Target, a bacterial deaminase: MSGQTPEATEQPQQGHGRVLWGFMTSLDGFVAGPQHSVDWMGTGGYRTEPGVIEGYIEGTGAIIAGRDGWDSPVGHSPWGGAWQGPIFVLTHHPEDAEPAENVTFLHRDPSDVVQLALAAAGGKDVMVFSPSIGAQLLELGLIDEIDLHIAPVLLGDGIRLYSMPGGRPVRLSPLSGDPASTVRVRYRPVS

Starting design, a 64-residue minibinder: SKTEMVVRTVEILYEIDDVLSAEIDRIYRRAGGRPGRRAQAEIDALEKIQSPVRIIAALLVMPL

The site combined two short helical stretches of the target, around M41 and I53, with the loop between them, a strand carrying M24, and further loops around W79 and F129. The binder met it with two helices and a short C-terminal tail. On the first helix, T3, V7 and V10 lay against the target's I53, E54 and I57, while Y14, D17 and D18 gathered around the target's R47, the two aspartates forming salt bridges. The second helix ran past the target's M41 and G42 and led into the tail, M62 to L64, which rested near the target's W79 and F129.

All structures and effects on binding described here came from computation, not from experiment.

## Step 1: V6L

V6L, near the start of the binder's first helix, made no appreciable difference to predicted binding. The valine had touched the target's G80, whereas the longer leucine reached W79 and A82 in the same loop. Meanwhile, the binder's V7 lost contact with the target's I53. The edit seemed to trade one modest hydrophobic contact for another, and the parent sequence kept its valine.

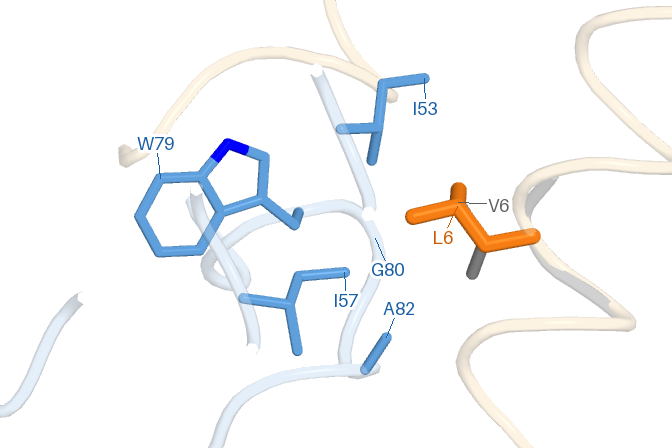
V6L is shown beside the target's I53, I57, W79, G80 and A82, with the old side chain in gray, the new one in orange and target residues in blue. Only one of the repeated predictions is pictured each time, with dashes for its possible hydrogen bonds; the description keeps to bonds found in a majority of the models.

## Step 2: K2F

With K2F, the design came out level with the parent sequence in the prediction. The lysine, at the N-terminal end of the first helix, had rested on the target's A82, and phenylalanine kept that contact while adding G81. These small loop residues probably offered too little surface to reward an aromatic ring. Lysine was retained.

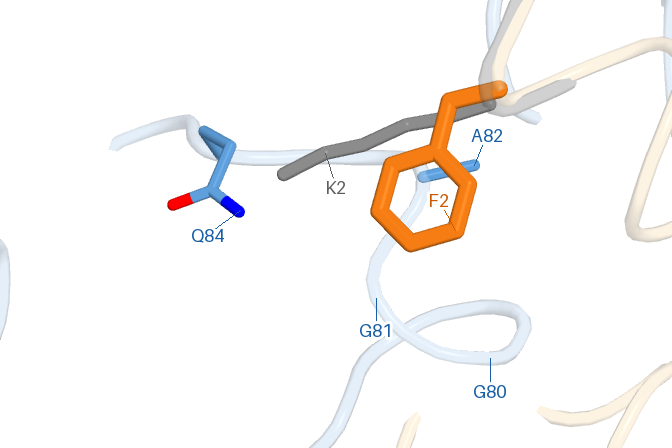
K2F is shown with the target's G80, G81, A82 and Q84.

## Step 3: Y14Q

Y14Q was predicted to impair binding. From the first helix, the tyrosine had lain against the target's R47, hydrogen-bonded to it through the binder's backbone, and formed another hydrogen bond to the backbone of the target's T48. Glutamine preserved the interactions with R47 but not the bond to T48.

Other contacts went too, including the binder's V10 against the target's I53 and the hydrogen bond from the binder's R54 to the target's T43 backbone. A rigid ring with a hydroxyl at its tip may have braced this region in a way that a shorter, flexible amide could not. The edit was dropped.

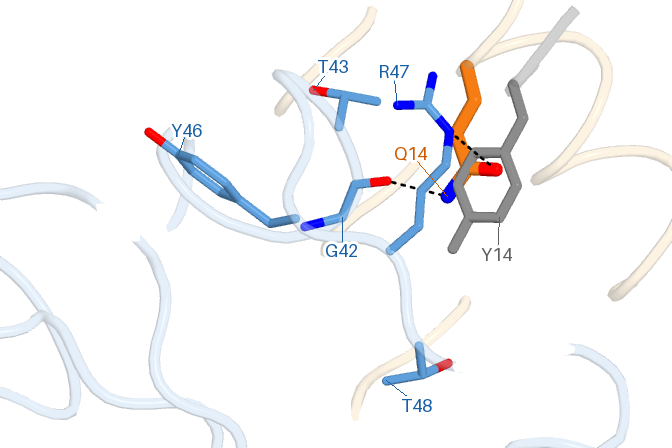
Y14Q is shown among the target's G42, T43, Y46, R47 and T48.

## Step 4: S51V

Predicted binding was essentially unchanged by S51V, on the binder's second helix. Serine and valine both sat against the target's G42 and nothing else. Because glycine has no side chain, there was presumably little for the more hydrophobic valine to bury. Serine stayed.

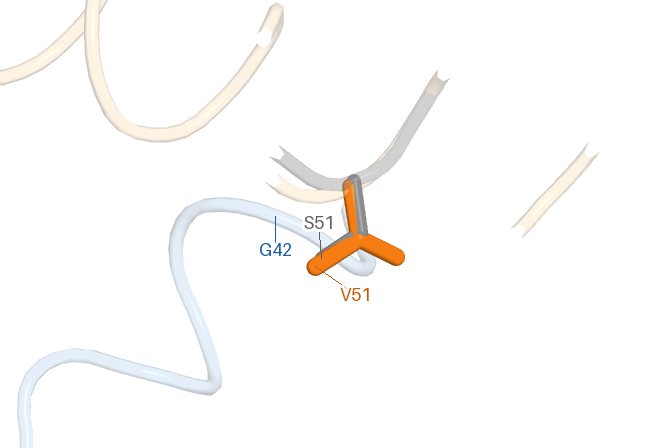
S51V is shown next to the target's G42.

## Step 5: L64Q

L64Q, at the binder's C-terminus, was predicted to improve binding. The leucine had occupied a largely hydrophobic patch formed by the target's I63, W70, H76, P78 and F129. Glutamine settled elsewhere, against the target's F23, M24 and M41, and hydrogen-bonded to the backbone of M24 and V31.

Nearby binder residues adjusted as well. M62 gave up the target's M41 and a backbone hydrogen bond with W79 but gained G22 and F23, while L59 came to rest on M41. An amide can pair with main-chain groups as leucine's side chain cannot, so the benefit plausibly came from this polar anchoring together with the repacked tail. L64Q was carried into the parent sequence.

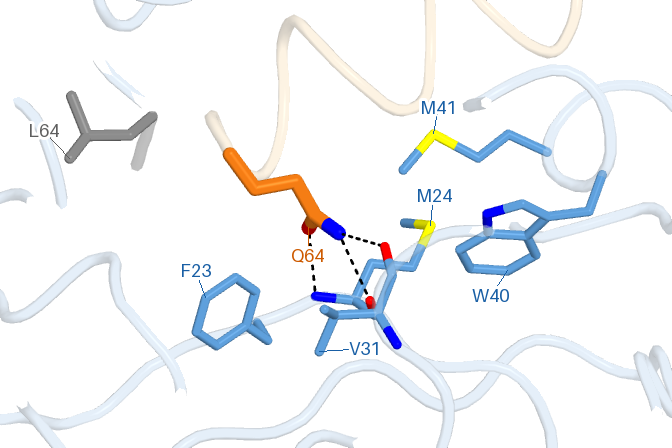
L64Q is shown with the target's F23, M24, V31, W40 and M41, the old binder overlaid on the new pose.

## Step 6: A58E

A58E left the design neither ahead nor behind in the prediction. The alanine, on the second helix, had faced the target's M24 and M41. Glutamate kept both, extended to Y46 and R47, and hydrogen-bonded to T48, including its backbone.

Against this, the binder's V10 slipped off the target's I53, and the binder's R54 lost its bond to the target's T43. These losses, and perhaps the cost of stripping water from a carboxylate, may have canceled the gains. The parent sequence kept alanine.

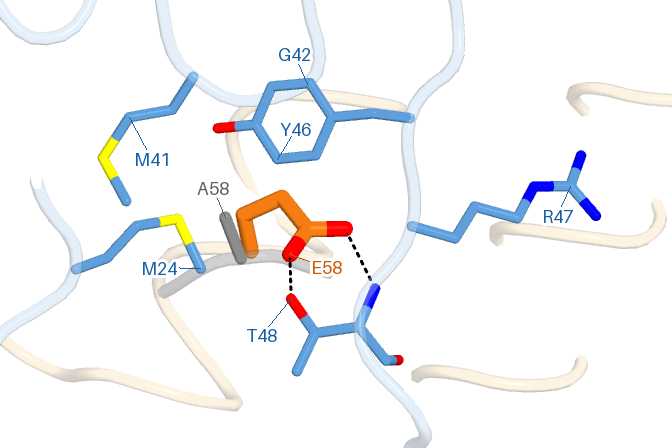
A58E is shown with the target's M24, M41, G42, Y46, R47 and T48.

## Step 7: Q64Y

The Q64Y variant was expected to bind about as well as the parent sequence. Tyrosine left the glutamine's place by the target's M24 and V31 and moved toward the region leucine had occupied, touching the target's I63, A65, G69, G75 and F129. There it hydrogen-bonded to the backbone of G75.

Glutamine and tyrosine thus fared alike in different spots. Both bonded to the target's backbone, which leucine had not done, suggesting that a polar attachment mattered more than its exact location. Glutamine remained.

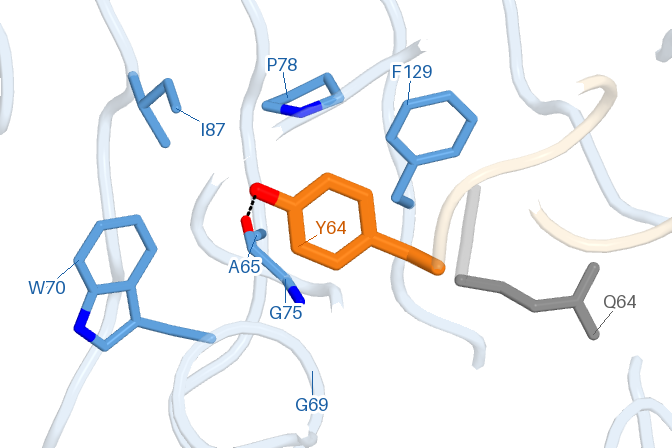
Q64Y is shown with the target's A65, G69, W70, G75, P78, I87 and F129.

## Step 8: V7T

V7T had no clear effect on predicted binding. On the first helix, threonine lay against the target's I53 and E54 just as valine had. The two side chains have nearly the same branched shape, and that likeness apparently let the position tolerate a hydroxyl in place of a methyl group. The edit was not adopted.

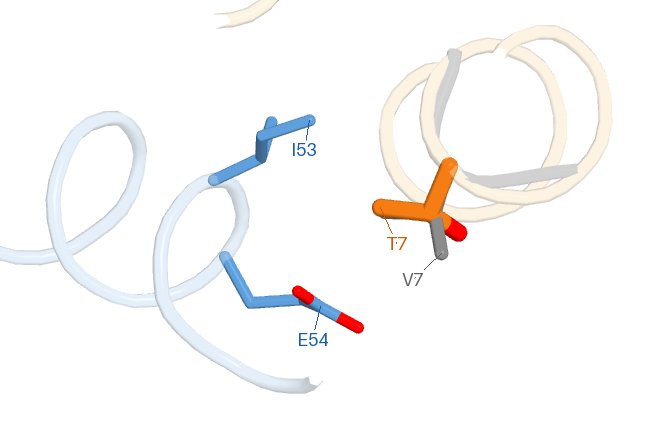
V7T is shown against the target's I53 and E54.

## Step 9: Y14A

Y14A was predicted to diminish binding sharply. Alanine touched the target's T43 and R47 but made neither of the tyrosine's hydrogen bonds, and the binder shifted on the target. The binder's D17 lost its salt bridge with the target's R47, while on the second helix R54 and I55 lost their bond to the target's T43 and contact with M41, respectively.

Some new contacts formed at the tail, evidently without making up the loss. Together with the milder setback from glutamine, this suggested that the tyrosine helped hold both helices in position. It was kept.

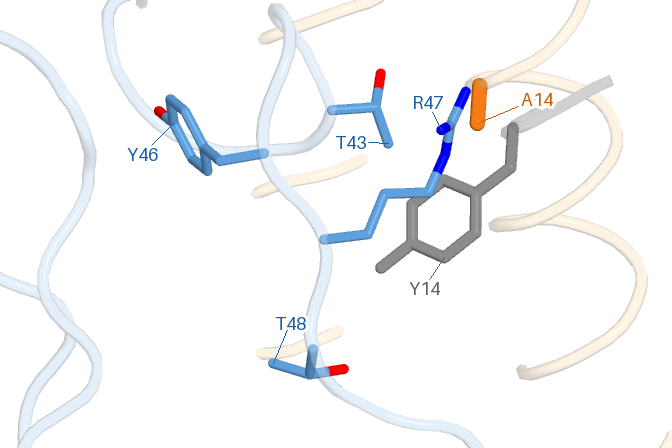
Y14A is shown with the target's T43, Y46, R47 and T48.

## Step 10: V61L

V61L, at the end of the second helix, came out ahead in the prediction. The valine had contacted the target's T48 and I53 and made a backbone hydrogen bond to W79. Leucine preserved all of this and also reached the target's Y46, Y56 and H149, while the binder's P63 picked up the target's V74.

The likely explanation was that valine had underfilled a pocket lined with aromatic side chains, and leucine's extra carbon let it sit against more of the wall. V61L joined L64Q in the parent sequence.

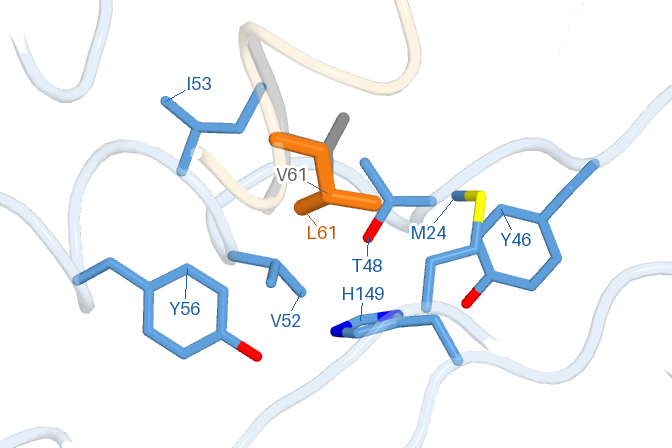
V61L is shown among the target's M24, Y46, T48, V52, I53, Y56 and H149.

## Step 11: V7N

With V7N, the design was expected to be a much weaker binder. Valine had rested on the target's I53 and E54, but the asparagine variant could not be placed reliably on the target, so its contacts could not be read. Since threonine had been tolerated, a polar group alone was an unlikely cause. Asparagine is more polar still and lacks the beta-branched shape of the other two, which may have left it a poor partner for I53. Valine was retained.

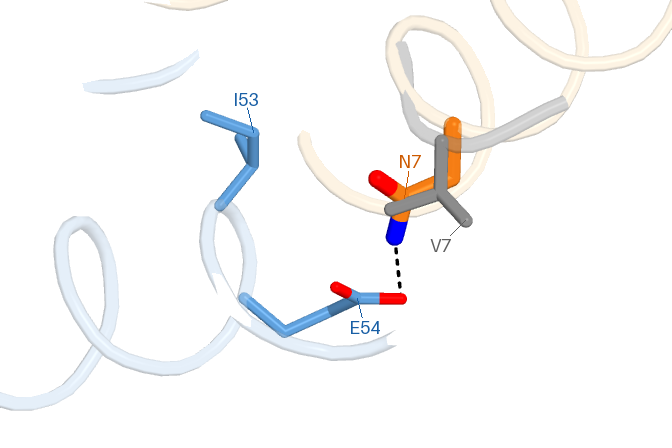
V7N is shown with the target's I53 and E54.

## Step 12: L61M

L61M fell behind the parent sequence in the prediction. Methionine kept most of the leucine's pocket contacts and the backbone bond to the target's W79, but it exchanged the target's Y56 for M24. The binder's M62 also left the target's G22 and F23 and returned to M41 and W79, while the binder's L59 lost its contact with M41. The flexible, unbranched chain perhaps fitted the pocket less snugly and unsettled the neighboring tail. Leucine stayed.

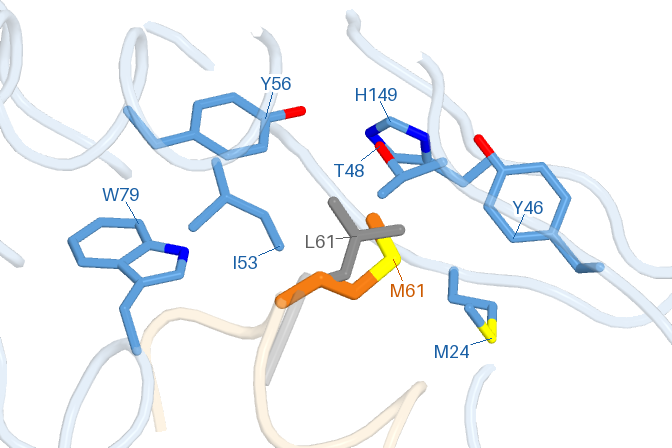
L61M is shown with the target's M24, Y46, T48, I53, Y56, W79 and H149.

## Step 13: V6D

V6D was predicted to impair binding severely. In the parent sequence, the valine only grazed the target's I53, W79, G80 and A82, yet with aspartate no dependable binding arrangement emerged. Such light contacts did not by themselves explain so large an effect. Leucine had been accepted here, so the trouble may have been a charge beside a mostly nonpolar surface, or aspartate's poor fit to a helix. The edit was discarded.

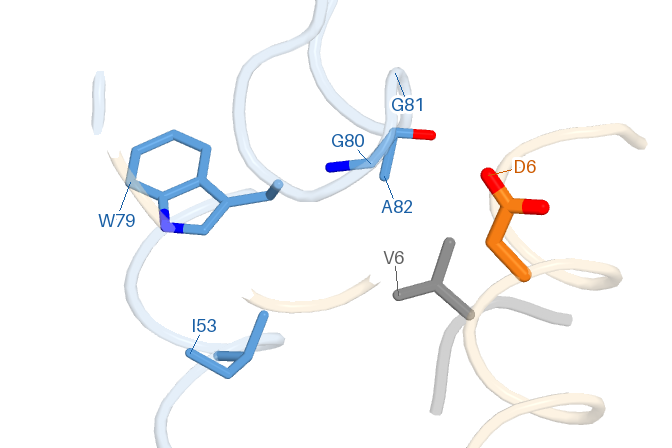
V6D is shown near the target's I53, W79, G80, G81 and A82.

## Step 14: L61F

The L61F variant was expected to be a weaker binder than the parent sequence. Like methionine, phenylalanine retained the backbone bond to the target's W79 and touched M24 but missed Y56. In the tail, P63 lost the target's V74 and Q64 lost its packing against the target's M24. Both larger replacements had therefore given up Y56 and disturbed the tail, suggesting that the pocket called for a particular shape and not simply more bulk. Leucine was again kept.

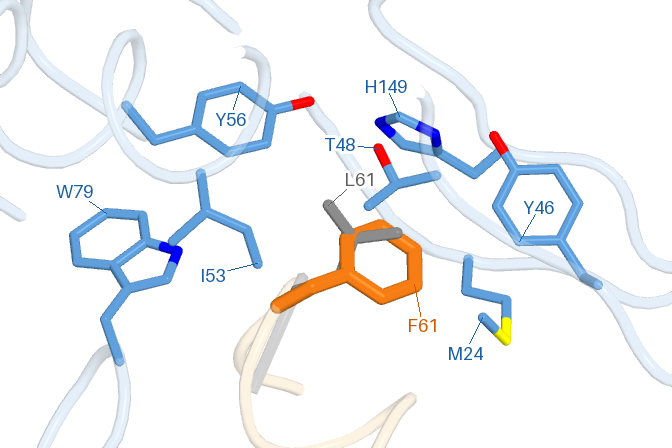
L61F is shown with the target's M24, Y46, T48, I53, Y56, W79 and H149.

## Step 15: Y28H

Y28H, far along the first helix, left predicted binding about where it had been. The tyrosine had only brushed the target's C-terminal S191, and histidine made no consistent contact with the target. The position appeared too peripheral for this swap to matter, and the parent sequence was left as it stood.

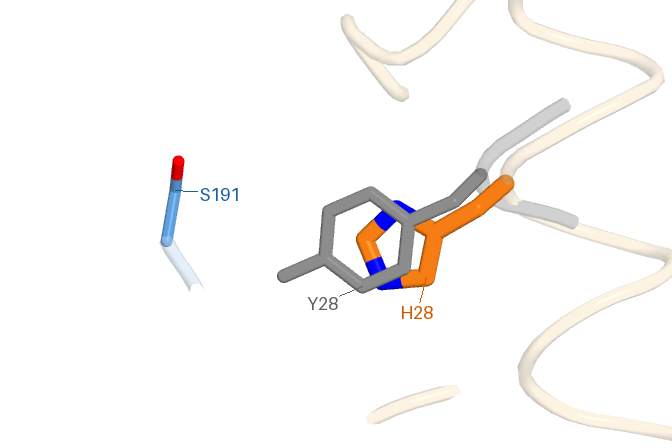
Y28H is shown with the target's S191.

## The resulting design

The best design overall carried V61L/L64Q. It was predicted to bind far better than the starting design, and its interface was modelled with confidence.

Final sequence: SKTEMVVRTVEILYEIDDVLSAEIDRIYRRAGGRPGRRAQAEIDALEKIQSPVRIIAALLLMPQ

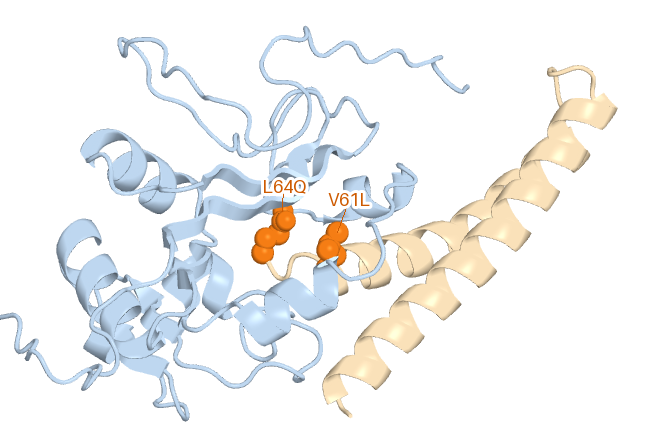
The whole final complex is shown with the target in pale blue, the binder in pale orange and the side chains that differ from the start as orange spheres.

## What the target favored

The predictions favored a binder anchored at the end of its second helix and along its first. Position 61 did best with leucine, reaching the target's Y56 in the pocket shared with Y46, T48, I53 and H149; valine, methionine and phenylalanine all did less well. Position 64 preferred a side chain able to hydrogen-bond to the target's backbone, glutamine or tyrosine, over leucine. On the first helix, position 14 called for tyrosine, lying against the target's R47 and bonding to T48. The neighboring D17 and D18 formed salt bridges with R47, although neither was varied.

Near the target's I53 and W79, the predictions favored valine or threonine at binder position 7 and valine or leucine at position 6. The edits tried at positions 2, 28, 51 and 58 brought no predicted gain, even when they added contacts. The main things to avoid were aspartate at 6, asparagine at 7, loss of the tyrosine at 14 and side chains larger than leucine at 61.